Side-chain replacements in a minibinder against PqqD

The target is the pyrroloquinoline quinone biosynthesis peptide chaperone PqqD, from Alphaproteobacteria.

Target sequence: MRPEIAAGSVPRLPRHVKLRHDKARDRWLILVPERVLVPDDTAVAVLSRVDGTRSVQEIAEDLAQTYQAPVDVILKDSVALLQDLADKGFLAVTEANHA

Starting 88-residue minibinder: SIEGELPTDDEIIEYYGDVLSSVSKKLRKKALKKTLKIHSDYREYLRIGKKTPAGLRAKRKFEKMVKILRKESGKGNPLKFVKKLLKL

Structure prediction before any mutation:
């Protein structure tokens, strides 16, 4: 069952997904079994805060404070990004139930 | 939005080195060699652009490897992943 991502969701990177800094090219990479993804700076900012303990709301609040931007805009964009990754099998939710 | 590329051999080695860090060095070496071969055959299949019997076998083996890794890695079972991988 594919998770639906919402403000209250607590996202985590599955063990088969790794966020890595490529020092040789000074860029971030998302390593998955079949491919390498190159996230933009916004995606990196969100994903670096995905730790399996904070909700998307909490991540958005941290980002809003750091970048002095409206939390509602950041939340909407974060949910969309994380939902896209979840649809592809690259994101999981720690709050466990099938609901 | 995020777009993907096929990984290089170095990226495969780094990725699988992390996934297999708790498995013995001997099994890790065997698993990496097998993984590199599966990726290489899949890249060759894509390069040729024709559905040859050998190419289709390479594609199916690659897809099976990905399924095994997602399932077993998600459960924290690197040894089980290696056992299934080596049977491919």

Every structure and binding outcome here comes from computation, not from experiment.

The first candidate, E to R at position 5, outperforms the starting design in silico. This residue sits on the binder's strand and shares a backbone hydrogen bond with target V36. Arginine keeps that bond and adds side-chain packing against V36, which may outweigh bringing a positive charge near target R27. This becomes the parent sequence.

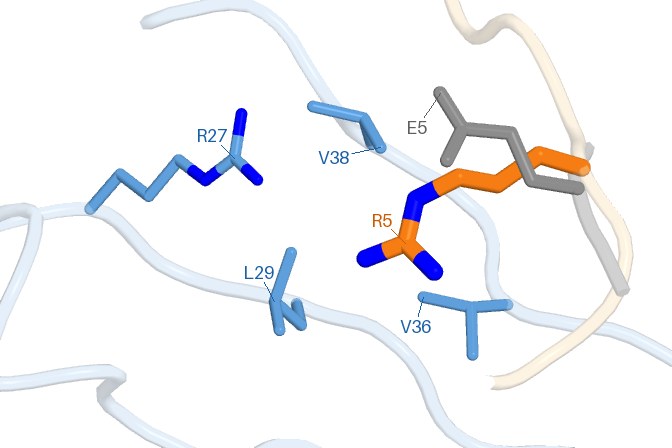
E to R at position 5, with the old side chain gray, the new one orange, and target R27, L29, V36 and V38 blue. Here and below, any dashes link polar atoms that lie close in one sampled model; the discussion ignores those that don't recur across predictions.

R to Y at position 70, in the binder's third helix, is predicted to be neutral, so the parent sequence stands. Arginine forms a salt bridge with target E34 and a hydrogen bond to the target K88 backbone. Tyrosine exchanges these for a hydrogen bond to E34 and extra packing against target E34 and F90, apparently an even trade.

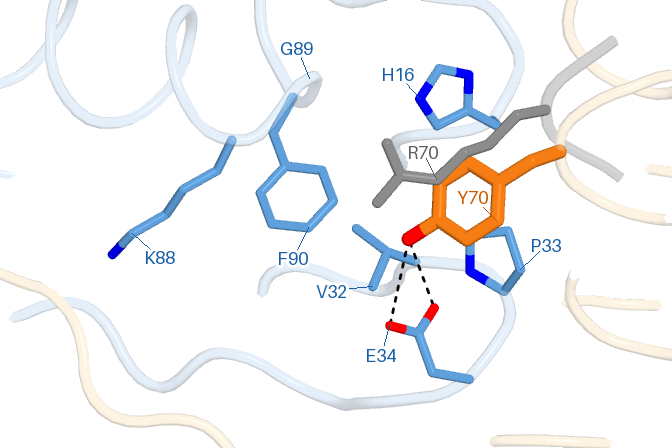
R to Y at position 70, beside target H16, P33, E34, K88 and F90.

Combining D to G at position 18 with R to N at position 70 is computed to be unfavorable, and neither is kept. Glycine, in the first helix, gives up a salt bridge with target K18. The short, uncharged asparagine loses the links to target E34 and K88 and only grazes H16 and P33. Either loss could be responsible.

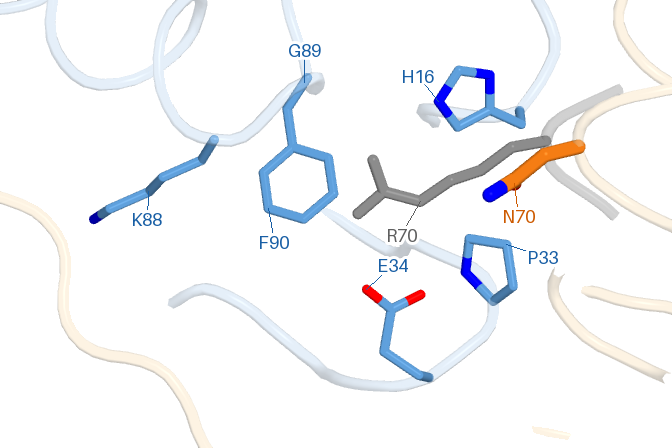
R to N at position 70, with target H16, P33, E34 and K88.

With R to V at position 5, the candidate underperforms the parent sequence in silico. The backbone bond to target V36 survives, but the packing against it disappears. Valine generally suits strands, yet it may be too short here.

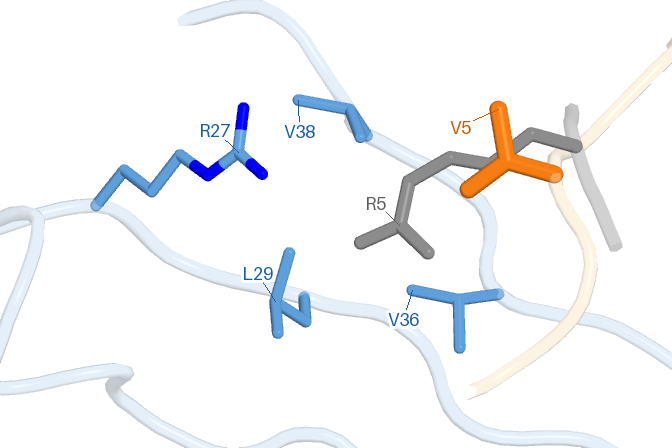
R to V at position 5, near target R27, V36 and V38.

R to I at position 5 plus R to Y at position 70 is predicted to be deleterious. Tyrosine makes the same trade that was neutral alone, so suspicion falls on isoleucine. It retains both the backbone bond and the packing with target V36, so touching V36 cannot fully explain arginine's advantage.

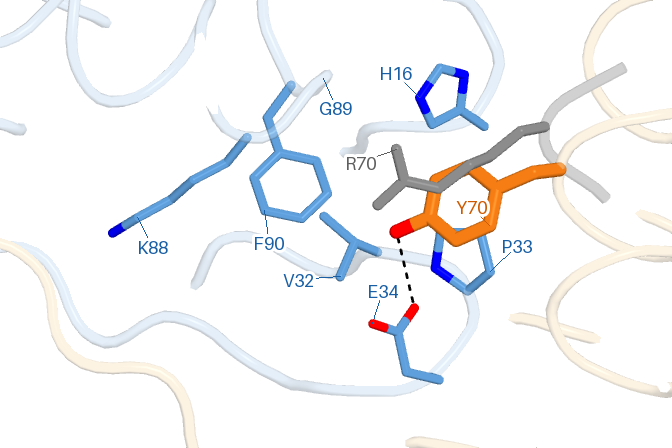
R to Y at position 70, among target H16, P33, E34 and F90.

Pairing S to M at position 1 with R to V at position 5 is computed to be strongly unfavorable. The binder's N-terminal serine has no stable target contact in the parent sequence. The candidate cannot be placed reliably on the target, leaving no contacts to explain the size of the drop.

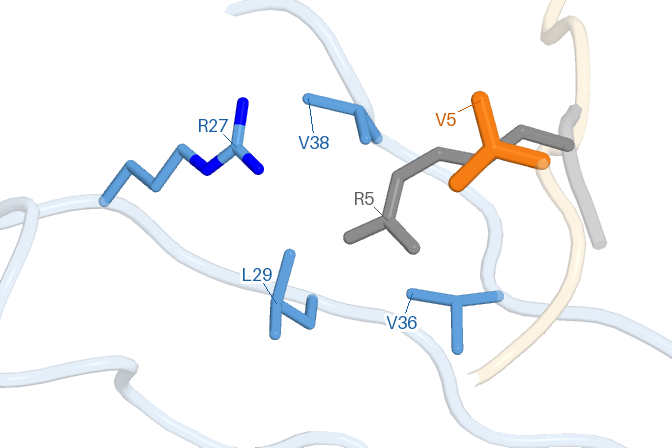
R to V at position 5, with target R27, L29, V36 and V38.

S to G at position 1 performs on par with the parent sequence in silico and is not retained. Glycine's backbone picks up hydrogen bonds with target D40, but bonds at a flexible chain end may be worth little.

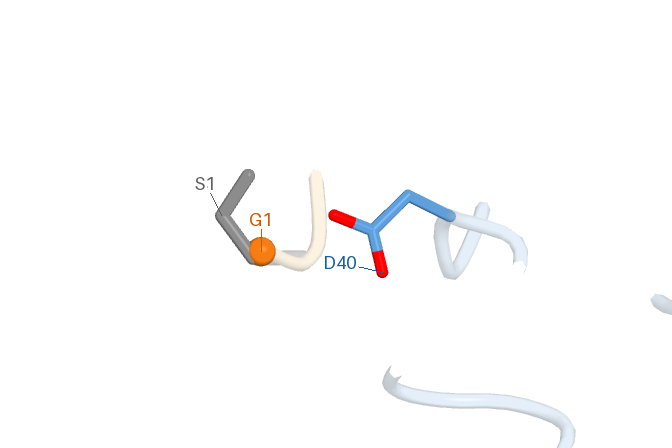
S to G at position 1, next to target D40.

For S to F at position 73, in the third helix, the prediction is neutral. Serine only brushes target R15 and H16, whereas the phenyl ring rests against H16. The added contact brings no clear gain, and serine stays.

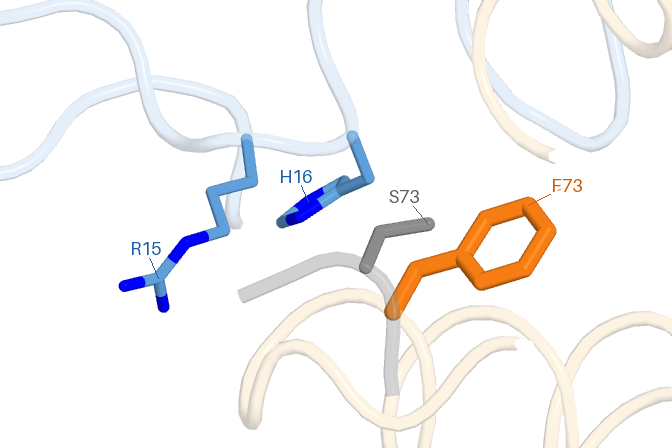
S to F at position 73, beside target R15 and H16.

E to V at position 3 together with V to Q at position 19 is predicted to be beneficial, and both enter the parent sequence. Position 3 keeps its backbone bond to target V38, now with a residue that favors strands. In the first helix, glutamine's amide reaches the backbone of target R15, where valine only skimmed target K18. Binder S73 also gains a hydrogen bond to the target H16 backbone, and binder R70 meets target F90, while binder Y15 loses its packing against K18. Neither replacement is tested alone, so the credit cannot be divided.

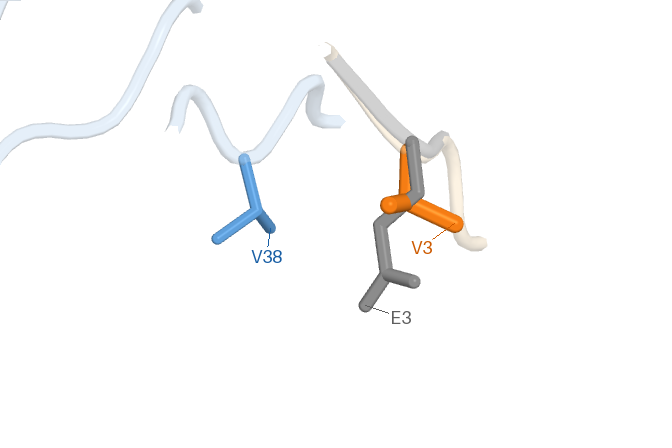
E to V at position 3, alongside target V38.

F to Y at position 62, in the third helix, underperforms the new parent sequence by a wide margin in silico. Phenylalanine lies against target E34, and tyrosine instead hydrogen bonds to that residue's backbone. Binder V66 loses contact with target P33, and binder S73 loses its bond to target H16. Accommodating the hydroxyl plausibly shifts the helix, costing more than the new bond returns.

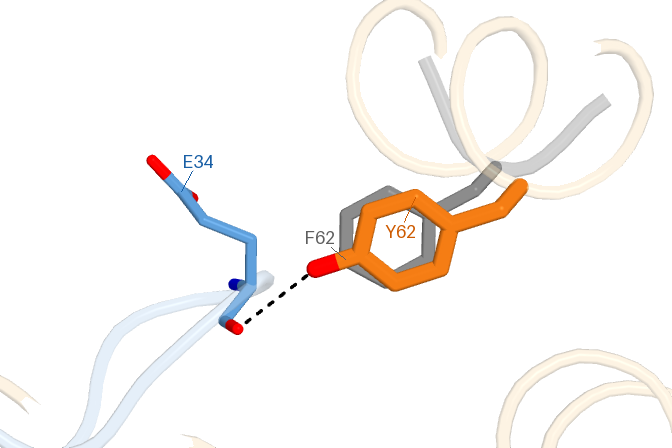
F to Y at position 62, next to target E34.

K to R at position 64 with S to F at position 73 is computed to be highly unfavorable. Neither residue at position 64 makes lasting contact with the target. Phenylalanine contacts target R15 and H16 but cannot supply the hydrogen bond that serine now makes, and binder R70 parts from target F90.

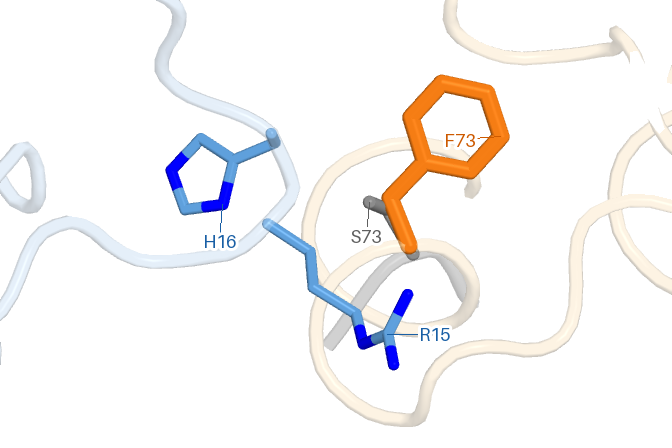
S to F at position 73, with target R15 and H16.

The candidate carrying E to L at position 14 and D to A at position 18 underperforms in silico. These first-helix acids face a basic patch: E14 forms salt bridges with target K18 and R20, and D18 lies against K18. Leucine finds target L31 instead, and alanine has no consistent partner. Hydrogen bonds to the target R15 and K88 backbones also vanish. Some new hydrophobic contact apparently fails to repay these polar losses.

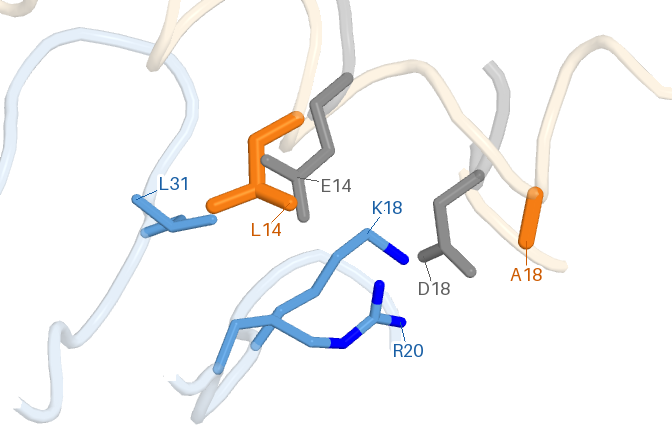
E to L at position 14 and D to A at position 18, with target K18, R20 and L31.

Made alone in the current parent sequence, S to F at position 73 is predicted to be strongly deleterious. Again the ring meets target R15 and H16, while the bond to the H16 backbone and binder R70's contact with target F90 are lost. The position 64 replacement is therefore not needed for a large drop. The same replacement was neutral earlier, perhaps because those interactions were not yet there to lose.

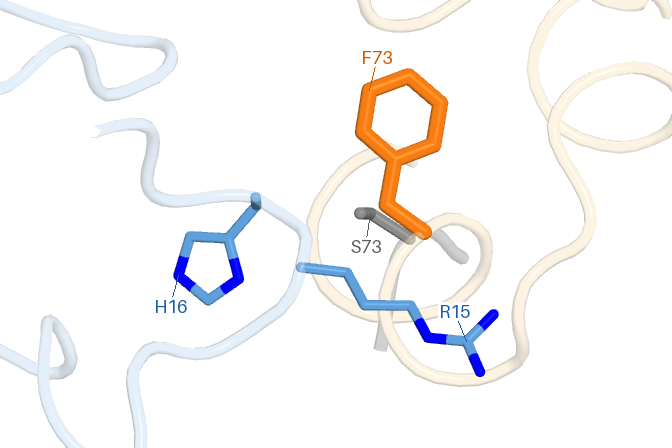
S to F at position 73, near target R15 and H16.

P to Y at position 7, in the loop after the strand, is computed to make little difference, and proline stays. Proline touches target R35, while tyrosine spreads across target E34, R35 and V36 and bonds to the V32 backbone. The first helix seems to pay for this, as binder E11 and E14 lose packing against target V36 and R20, and binder Y15 loses its bond to target H16.

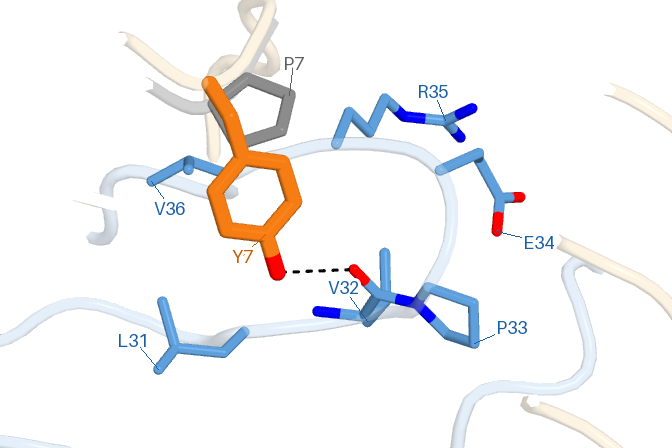
P to Y at position 7, among target V32, E34, R35 and V36.

S to G at position 1 plus R to I at position 5 underperforms severely in silico. Serine by now makes the same backbone bonds to target D40 as glycine. Isoleucine adds packing with target V38, but binder Q19 and S73 lose their bonds to the target R15 and H16 backbones. Those distant losses may matter more than the local gain.

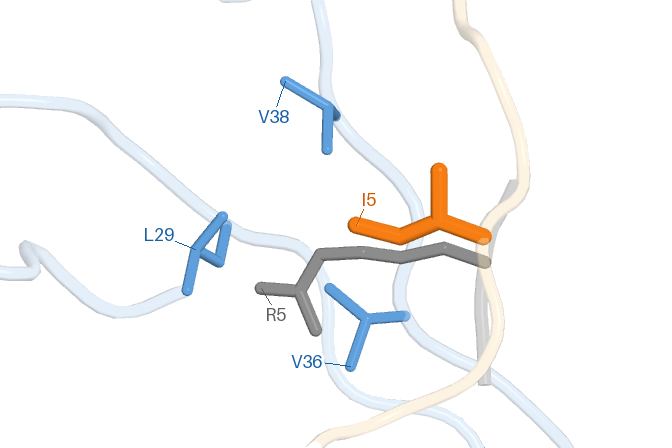
R to I at position 5, beside target L29, V36 and V38.

L to A at position 69 combined with S to F at position 73 is computed to be favorable, and the pair joins the parent sequence. Alanine, one helical turn from position 73, still touches target P33, and phenylalanine rests on target H16 without serine's hydrogen bond. Binder E14, Y15 and Y16 gain packing against target L31, K18 and P33, respectively, while binder D18 and V66 lose theirs against K18 and P33. Since phenylalanine alone is predicted to be very costly in the same background, the smaller neighbor may give the helices room to settle around it. Alanine is not tested alone.

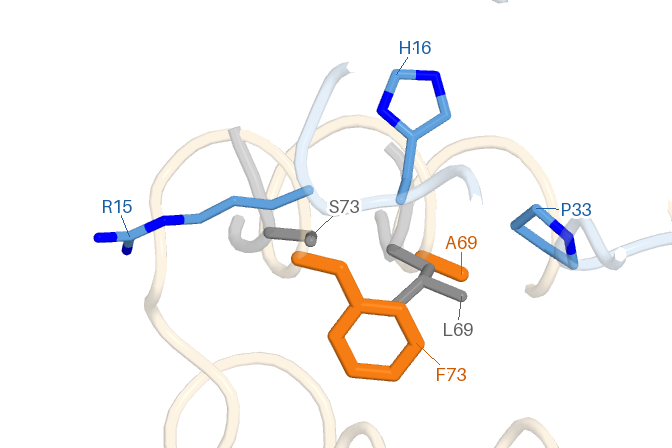
L to A at position 69 and S to F at position 73, with target R15, H16 and P33.

R to E at position 5 with D to S at position 18 is predicted to be neutral and is not adopted. Glutamate forms a salt bridge with target R27 and packs against V38 rather than V36, while serine forfeits the salt bridge to target K18. The effects may cancel, or arginine's earlier advantage may depend on the surrounding sequence.

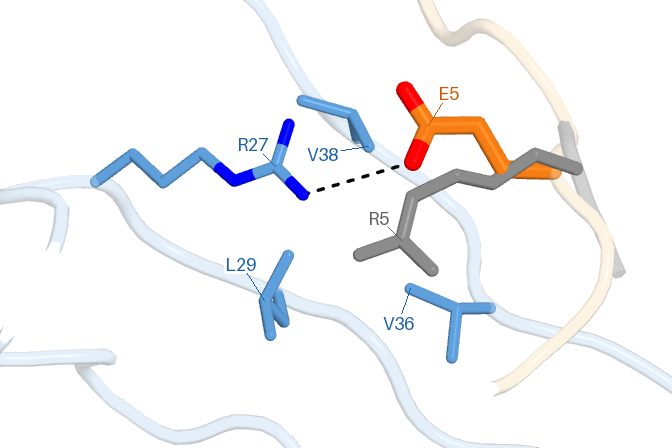
R to E at position 5, near target R27, V36 and V38.

The best design overall far outperforms the start in silico and has a confidently predicted interface. It carries E to V at position 3, E to R at position 5, V to Q at position 19, L to A at position 69 and S to F at position 73.

Final sequence: SIVGRLPTDDEIIEYYGDQLSSVSKKLRKKALKKTLKIHSDYREYLRIGKKTPAGLRAKRKFEKMVKIARKEFGKGNPLKFVKKLLKL

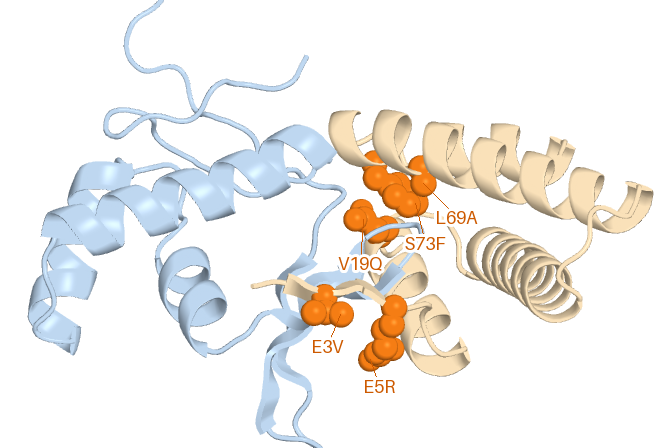
The final complex, with the target pale blue, the binder pale orange, and side chains that differ from the start as orange spheres.

The predictions favor a binder strand whose positions 3 and 5 pair through the backbone with target V38 and V36, while a hydrophobic I2 sits among target L37, P39, A43, L81 and L85. Arginine is the best-supported choice at position 5, where every candidate with valine or isoleucine underperforms. In the first helix, they favor acidic residues facing target K18 and R20, although serine at position 18 is tolerated in one combination. The best design also places aromatic Y15 and Y16 against target P33, and a polar Q19 within reach of the target R15 backbone.

In the third helix, the predictions favor phenylalanine over tyrosine at position 62, and a large hydrogen-bonding residue, arginine or tyrosine, at position 70, both facing target E34. Phenylalanine at position 73, against target H16, is favored only alongside the small alanine at position 69. They argue against shortening several charged interface residues at once, and against gaining a local contact at the expense of hydrogen bonds to the target's R15 and H16 loop unless other packing compensates.